Designing a nanobody against an LprI-like protein

The target is a bacterial lysozyme inhibitor LprI-like N-terminal domain-containing protein.

Target sequence: MFTASSVRSQSIPKIDCNNAQTQSAMNICAAQQARTAELKLNLVYQRAISKFKGTPNEKQLVTAQRAWIQFRDASCTFERDRFKGGTIAPLMYSSCLTELTQQRTQALQRYLSE

Starting nanobody, numbered sequentially: QVQLVESGGGLVQPGGSLRLSCAASGSIGIVLYSGWYRQAPGKQRELVAHILLDGSTDYADSVKGRFTISRDNAKNTVYLQMNSLKPEDTAVYYCNEITYRVSNPDTGYFVLYDSWGQGTQVTVSS

Predicted complex (target, then binder):
């Protein structure tokens, strides 16, 4: 019987991102928005990889994507650290991730228009 | 879509006081961060003071005990009270605000606006 496996009787309330009013709620919403952008990038990236599968361009795209991930993470660490010590810092990190991730998705989508 | 307008700068003698105001207008949303920065000729812009959504404040060491940042949410205005002014405080003072606004109410998608004012000159003449 699985009813006892409700591990958290009541954990964290669901955040309403239409009406987030606290810094911590907004940080959560920003992290969710960044995750959504990342999931979309992953879908577009997998389609781009599939298009170049079996060609030398496949390995080149993998290399480019890994370099881009390092650039994104370093850039957003830099942006976050401008607000070091403040409760806004996680939000600034997540917002940076979202922006750069959406830009990368758009760049990869151009390979799919052929 | 957030406009910031600074006022309250001017010429003051050492030891004097000024109060800077930064009035926000437009689709403001929720103000997460308000900061005062300054830039003296030939120098890089530096943070002077900031105030966060929860009301917590921080100050550059050079202004601690002399400057006070505050916010009036009803007026969408941030203030910098500057006391015991020194010639070294001479600069253009800029306000900065980072605001959070839901852009798609169906999904909860939000945007941040990182807005700057035009600057107001503060001159402390010895």
């Amino acid at each position: 019987m699985f009813t006892a496996s409700s591990v958290r009787s009541q954990s964290i309330p669901k955040i309403d991102c239409n009406n987030a009013q606290t810094q911590s709620a907004m940080n959560i919403c920003a992290a969710q928005q960044a995750r959504t952008a990342e999931l979309k990038l992953n879908l577009v990236y997998q389609r781009a990889i599939s298009k170049f599968k079996g060609t030398p361009n496949e390995k080149q795209l993998v290399t480019a994507q890994r370099a881009w991930i390092q650039f994104r993470d370093a850039s957003c660490t830099f942006e976050r650290d401008r607000f070091k010590g403040g409760t806004i810092a996680p939000l600034m990190y997540s917002s940076c991730l979202t922006e750069l991730t959406q830009q990368r998705t758009q760049a990869l989508q151009r390979y799919l228009s052929e | 879509q957030v406009q910031l307008v600074e006022s309250g700068g001017g010429l003051v003698q050492p030891g004097g006081s000024l109060r800077l105001s930064c009035a926000a207008s437009g689709s403001i949303g929720i103000v997460l961060y308000s900061g005062w920065y300054r830039q003296a000729p030939g120098k890089q812009r530096e943070l002077v003071a900031h105030i966060l959504l929860d009301g917590s404040t921080d100050y550059a060491d050079s202004v601690k005990g002399r400057f006070t940042i505050s916010r009036d949410n009803a007026k969408n205005t941030v203030y910098l009270q500057m006391n015991s002014l020194k010639p070294e405080d001479t600069a253009v003072y800029y306000c900065n605000e980072i605001t959070y606004r839901v852009s798609n109410p169906d999904t909860g998608y939000f945007v941040l606006y990182d807005s700057w004012g035009q600057g107001t000159q503060v001159t402390v003449s010895s």

All structures and outcomes below are computed predictions about the binding interface, not measurements.

1. Binder I98 in CDR3 rests against target F83 and M92, while binder F110 contacts target A30 and Q33. What does I98N+F110I do? Prediction: It is strongly disfavored by the calculation, and no reliable complex emerges. A polar residue in a greasy patch and a lost ring could both contribute.

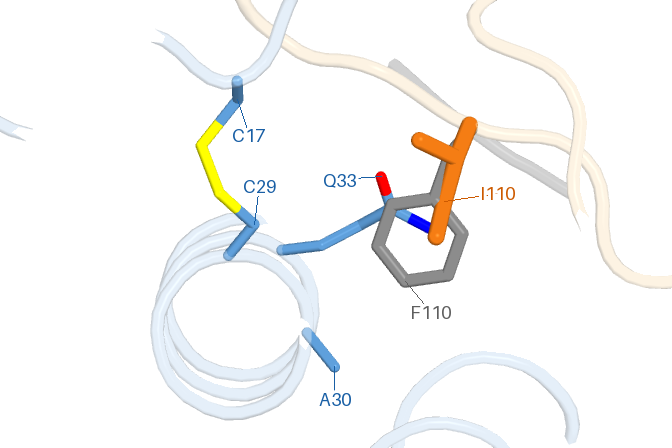
F110I, overlaid on the earlier pose near target C29, A30 and Q33, with the old side chain gray, the new orange and target residues blue. The close-ups each come from a single predicted structure, whose polar contacts are dashed; a bond that most other predictions lack is treated as absent in the text.

2. Binder Y100 in CDR3 lies against target M26 and L91. Does removing its hydroxyl with Y100F matter? Prediction: The design scores below the baseline, still the starting sequence. F100 keeps M26 but loses L91, so the hydroxyl may help position the ring.

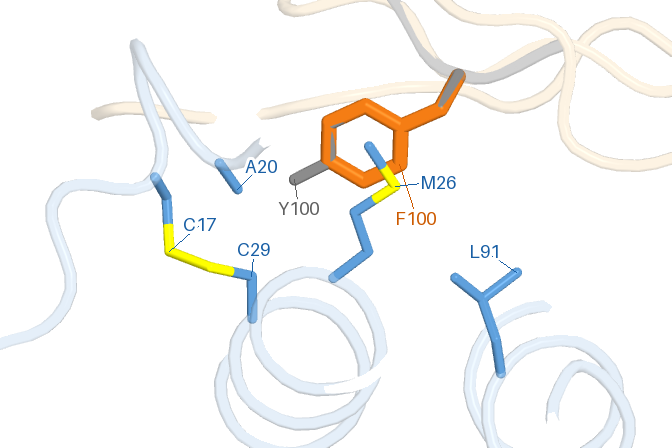
Y100F with target A20, M26, C29 and L91.

3. Binder D58 in CDR2 has no consistent target contact. How does D58W fare? Prediction: It is favored and becomes the baseline. W58 lies against target K84, whose long hydrocarbon stem plausibly suits a broad ring. Binder L47 also reaches K84, and binder Y37 hydrogen-bonds to target R82, although contacts with target T22 and S95 fade.

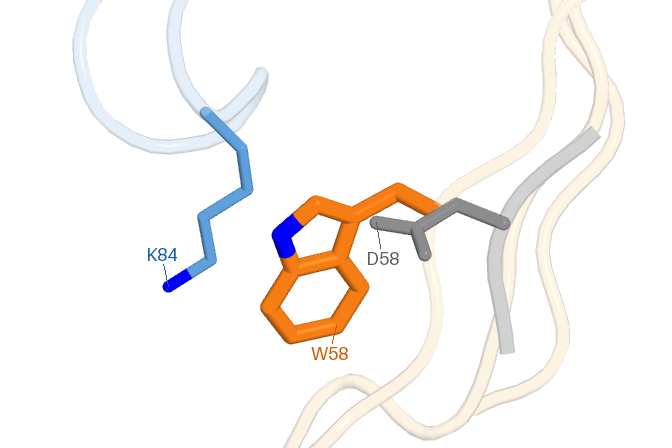
D58W with target K84.

4. Binder Y33 in CDR1 touches target F83 and I88, and binder L112 in CDR3 touches target L91 and M92. What follows from Y33S+L112E? Prediction: The pair is expected to hurt badly, and the model finds no convincing placement. Both mutations put polar groups against hydrophobic residues, so either could be responsible.

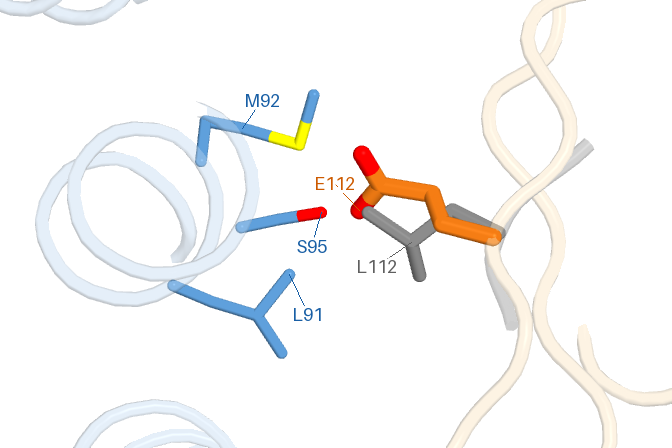
L112E, overlaid on the earlier pose near target L91, M92 and S95.

5. Can leucine, through Y100L, take over the binder tyrosine's contacts with target M26 and L91? Prediction: The design is far inferior by the score. L100 only grazes both, and binder contacts with target R82, K84 and G86 disappear despite gains elsewhere. Leucine probably lacks the ring's reach.

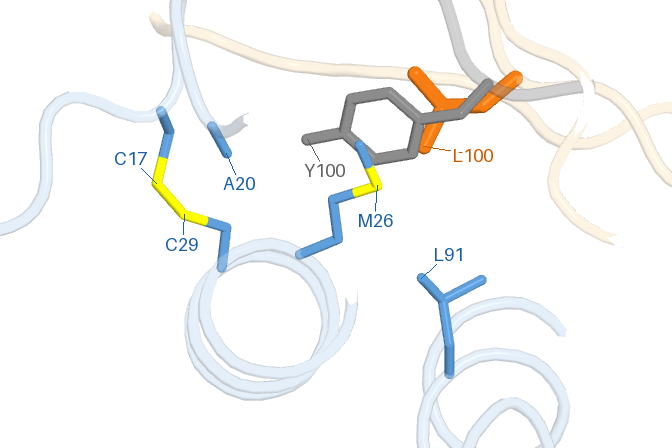
Y100L with target A20, M26, C29 and L91.

6. Binder I30 in CDR1 touches target M26; binder F110 covers target A30 and Q33. What about I30V+F110T? Prediction: It scores below the baseline. V30 retains M26, and T110 adds a side-chain hydrogen bond to Q33 but gives up the ring's packing. That trade may be unfavorable, though the mutations are not separated.

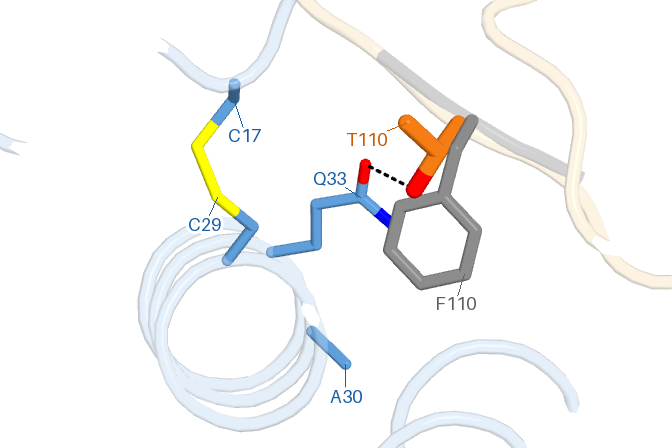
F110T with target C29, A30 and Q33.

7. Binder P105 in CDR3 makes a backbone hydrogen bond to target N18. Does the side chain matter, as P105G tests? Prediction: The calculation disfavors the change. G105 merely brushes N18, and hydrogen bonds to target R82, T87 and Q102 vanish. Proline's rigidity likely helps hold the loop in shape.

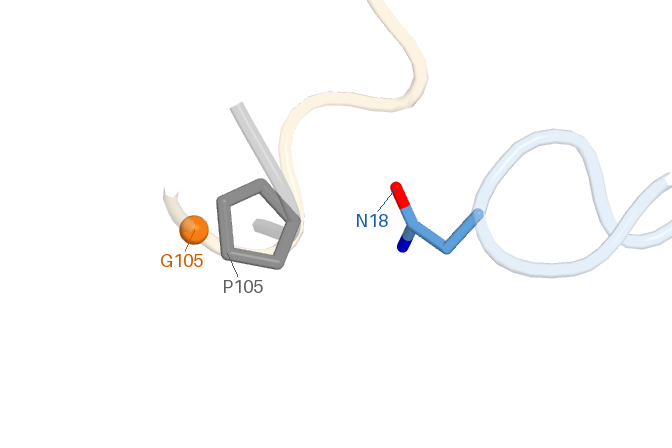
P105G with target N18.

8. Binder T107 in CDR3 has only a glancing contact with target N18. What is the effect of T107A? Prediction: It scores far below the baseline. A107 makes no lasting contact, and nearby binder Y109 and F110 lose their hydrogen bonds to target Q102 and Q33. Its own contacts cannot explain so large an effect; threonine may support the loop's conformation.

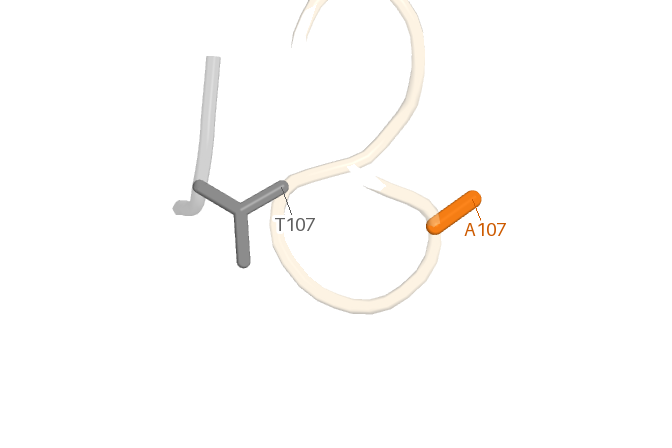
T107A, with the old binder overlaid on the new pose and no target residue close enough to draw.

9. Y33L keeps a hydrophobic binder residue facing target F83 and I88. How does it compare? Prediction: It is expected to hurt considerably. L33 holds I88 but not F83, and binder Y37, L47 and H50 lose their contacts with target R82 and K84. The larger ring may brace this whole region.

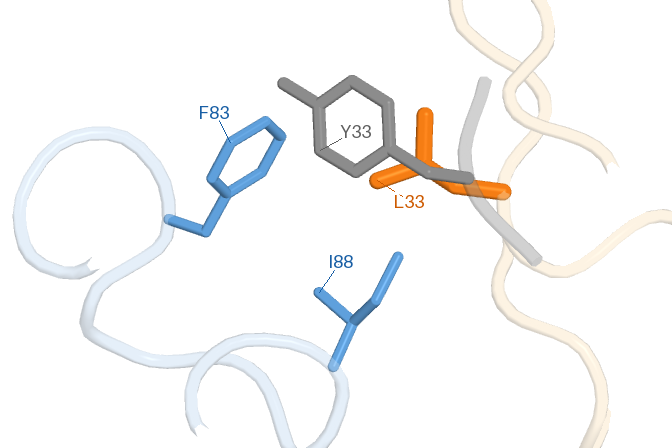
Y33L with target F83 and I88.

10. In the baseline, binder L53 in CDR2 skims target Q21, T22, Q23 and M26. What does L53F bring? Prediction: The score is about level, and the baseline stays. F53 settles against Q21, T22 and M26, so there seems to be room for a ring but little reward.

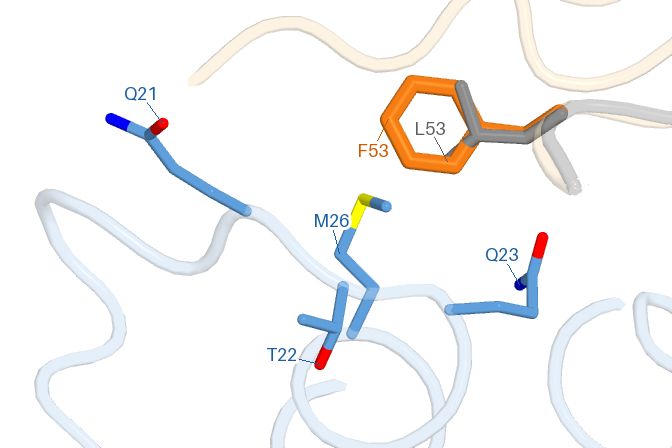
L53F with target Q21, T22, Q23 and M26.

11. I98G removes the binder side chain that meets target F83 and M92. How does the interface respond? Prediction: The design is heavily disfavored. G98 makes no regular contact and probably leaves a cavity. Binder Y33 now reaches M92 and H50 reaches F83, but contacts with target K84 and G86 are lost.

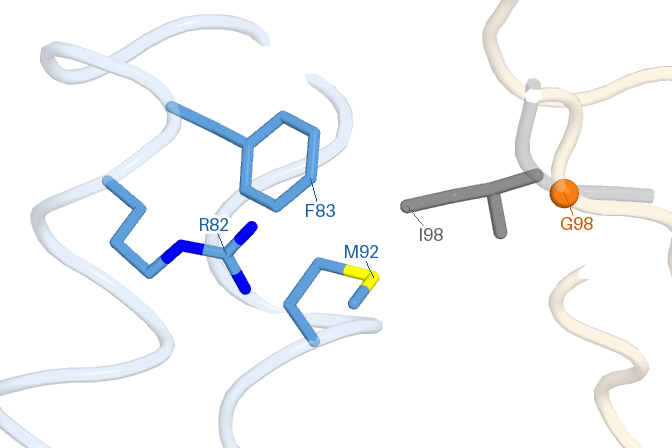
I98G with target R82, F83 and M92.

12. L53S puts a small polar residue where the binder leucine lightly meets target Q21 to Q23 and M26. What happens? Prediction: It falls far below the baseline. S53 only brushes Q23, and hydrogen bonds to target R82 and T87 disappear. Since phenylalanine is tolerated, bulk here probably helps seat the binder.

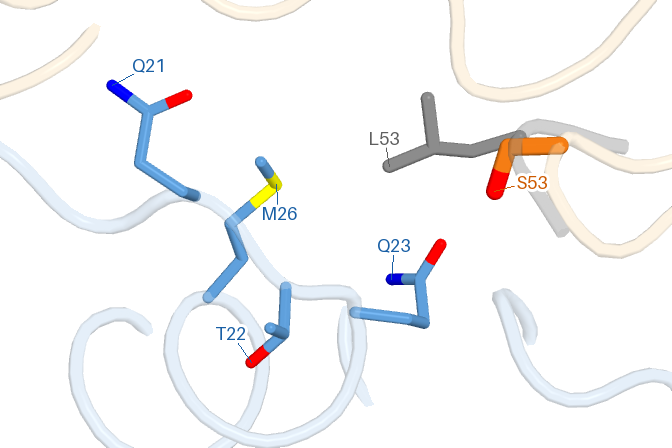
L53S with target Q21, T22, Q23 and M26.

13. Binder L32 in CDR1 sits among target M26, I88 and L91, and binder V102 in CDR3 touches target N18. How does L32I+V102I rank? Prediction: It is superior by the score, and both mutations enter the baseline. I32 keeps the same partners, while I102 lightly meets target C17 and N18. Binder I30, L52 and L53 gain contacts with target Q21, I88 and T22, respectively. The fit may be snugger, but neither mutation can be credited alone.

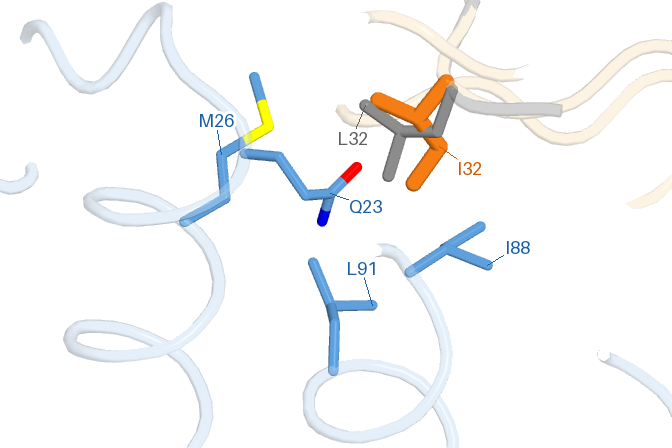
L32I with target Q23, M26, I88 and L91.

14. Binder Y33 contacts target F83 and I88, while binder L52 in CDR2 contacts target G86 and I88. What does Y33L+L52S yield? Prediction: It is far inferior to the new baseline. The pose shifts, S52 has no dependable contact, and the hydrogen bond from binder D54 to target T87 breaks. L33 touches both old partners this time, so contact alone may not replace the ring. Y33L already scored poorly, leaving the role of L52S uncertain.

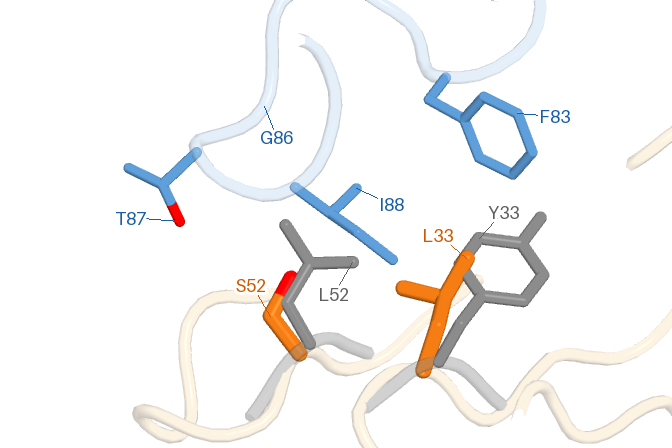
Y33L+L52S with target F83, G86, T87 and I88.

15. Binder F110 lies on target A30 and Q33, and binder L112 on target L91 and M92. What comes of F110Y+L112R? Prediction: The calculation strongly disfavors it. R112 forms salt bridges with target E79 and E99 and a hydrogen bond to target S95, but loses L91. Y110 keeps only the backbone bond to Q33. The new polar contacts apparently do not repay the lost packing.

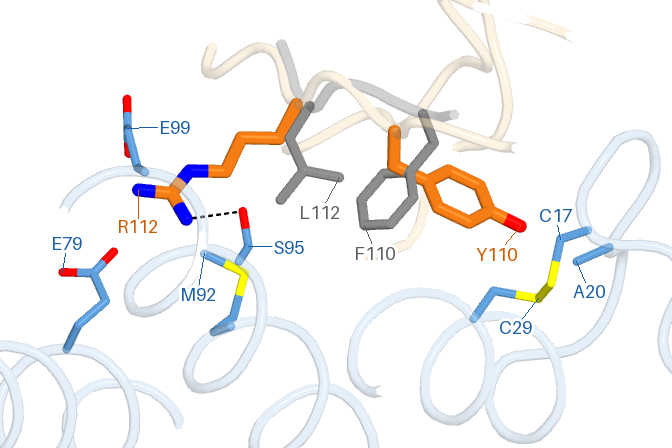
F110Y+L112R with target C29, E79, M92, S95 and E99.

16. Binder I98 meets target F83 and M92, and binder Y100 meets target M26 and L91. How does I98G+Y100D perform? Prediction: It scores far below the baseline, without a trustworthy docked structure. I98G was already costly, and aspartate likely adds a charge to a hydrophobic site.

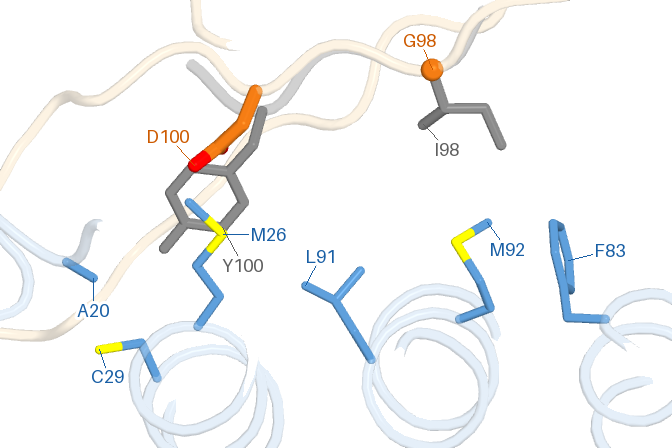
I98G+Y100D, overlaid on the earlier pose near target M26, F83, L91 and M92.

17. What if Y33G strips away the binder ring beside target F83 and I88? Prediction: It is expected to hurt greatly. G33 scarcely reaches I88, and binder H50 loses target K84. Together with the leucine results, this suggests the site needs a large, probably aromatic, side chain.

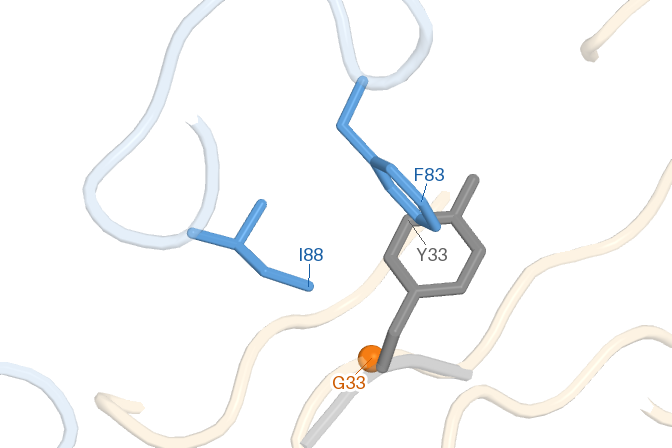
Y33G with target F83 and I88.

18. Binder I32 touches target M26, I88 and L91; binder Y109 in CDR3 rests on target Q33 and hydrogen-bonds to target Q102. Where does I32L+Y109I land? Prediction: It lands below the baseline. L32 keeps its partners, but I109 only grazes Q33 and has no hydroxyl for Q102. Binder L52 and L53 also lose contacts. Either mutation could account for the drop.

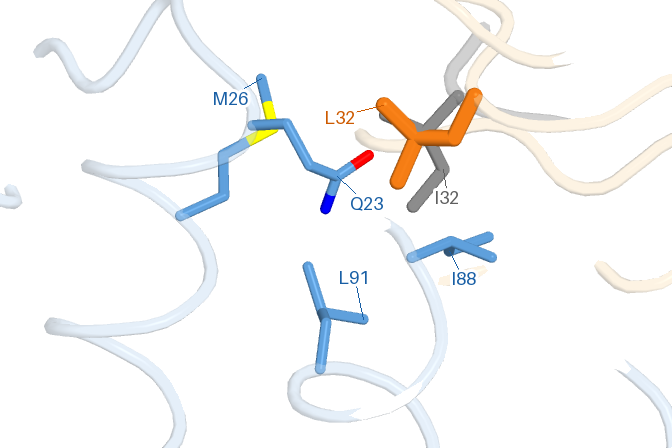
I32L with target Q23, M26, I88 and L91.

19. Binder L53 now rests against target T22, Q23 and M26. What does L53Y change? Prediction: The score is essentially unchanged, so leucine stays. Y53 contacts target Q21, T22 and M26 and hydrogen-bonds to the Q21 backbone, while binder I30 loses Q21. The gain and loss may cancel.

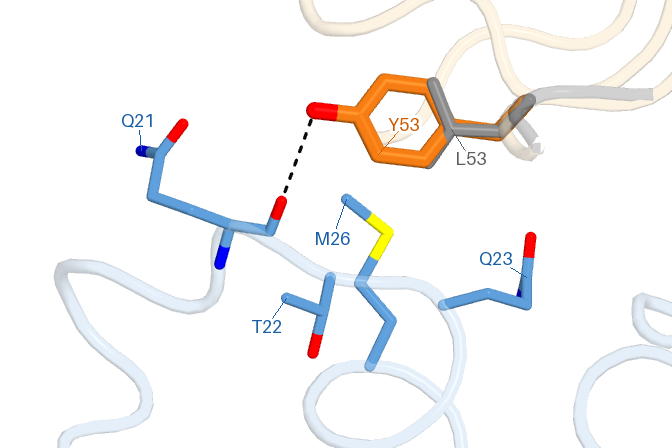
L53Y with target Q21, T22, Q23 and M26.

The best design overall is design 13, carrying L32I+D58W+V102I. It scores far above the start, and its interface is predicted with confidence.

Final sequence: QVQLVESGGGLVQPGGSLRLSCAASGSIGIVIYSGWYRQAPGKQRELVAHILLDGSTWYADSVKGRFTISRDNAKNTVYLQMNSLKPEDTAVYYCNEITYRISNPDTGYFVLYDSWGQGTQVTVSS

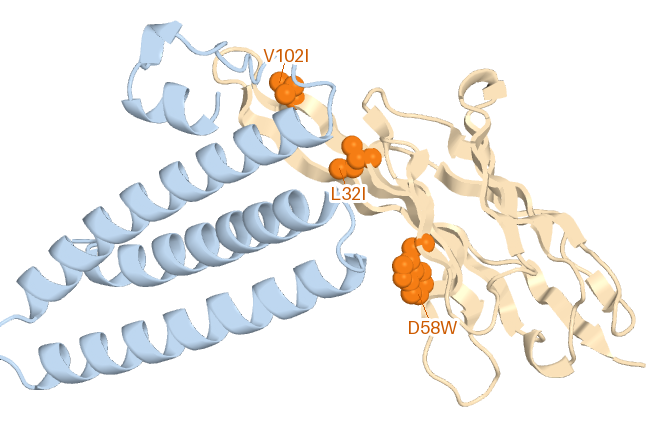
The final complex, with the target pale blue, the binder pale orange and the side chains that differ from the start as orange spheres.

The predictions favor a binder that covers the target's hydrophobic helical residues M26, F83, I88, L91 and M92. On the binder, that means tyrosine at 33 and 100, isoleucine at 98 and a branched hydrophobic residue at 32, with leucine at 112 and phenylalanine at 110 supported only by paired mutations. Tryptophan at 58 is favored against target K84, and position 53 accepts leucine, phenylalanine or tyrosine.

The calculations also favor keeping binder P105 and T107, which probably shape CDR3 for its hydrogen bonds to target N18, Q33 and Q102. They argue against shrinking the central side chains, loosening that loop, or trading hydrophobic packing for polar or charged groups, even when new hydrogen bonds or salt bridges appear.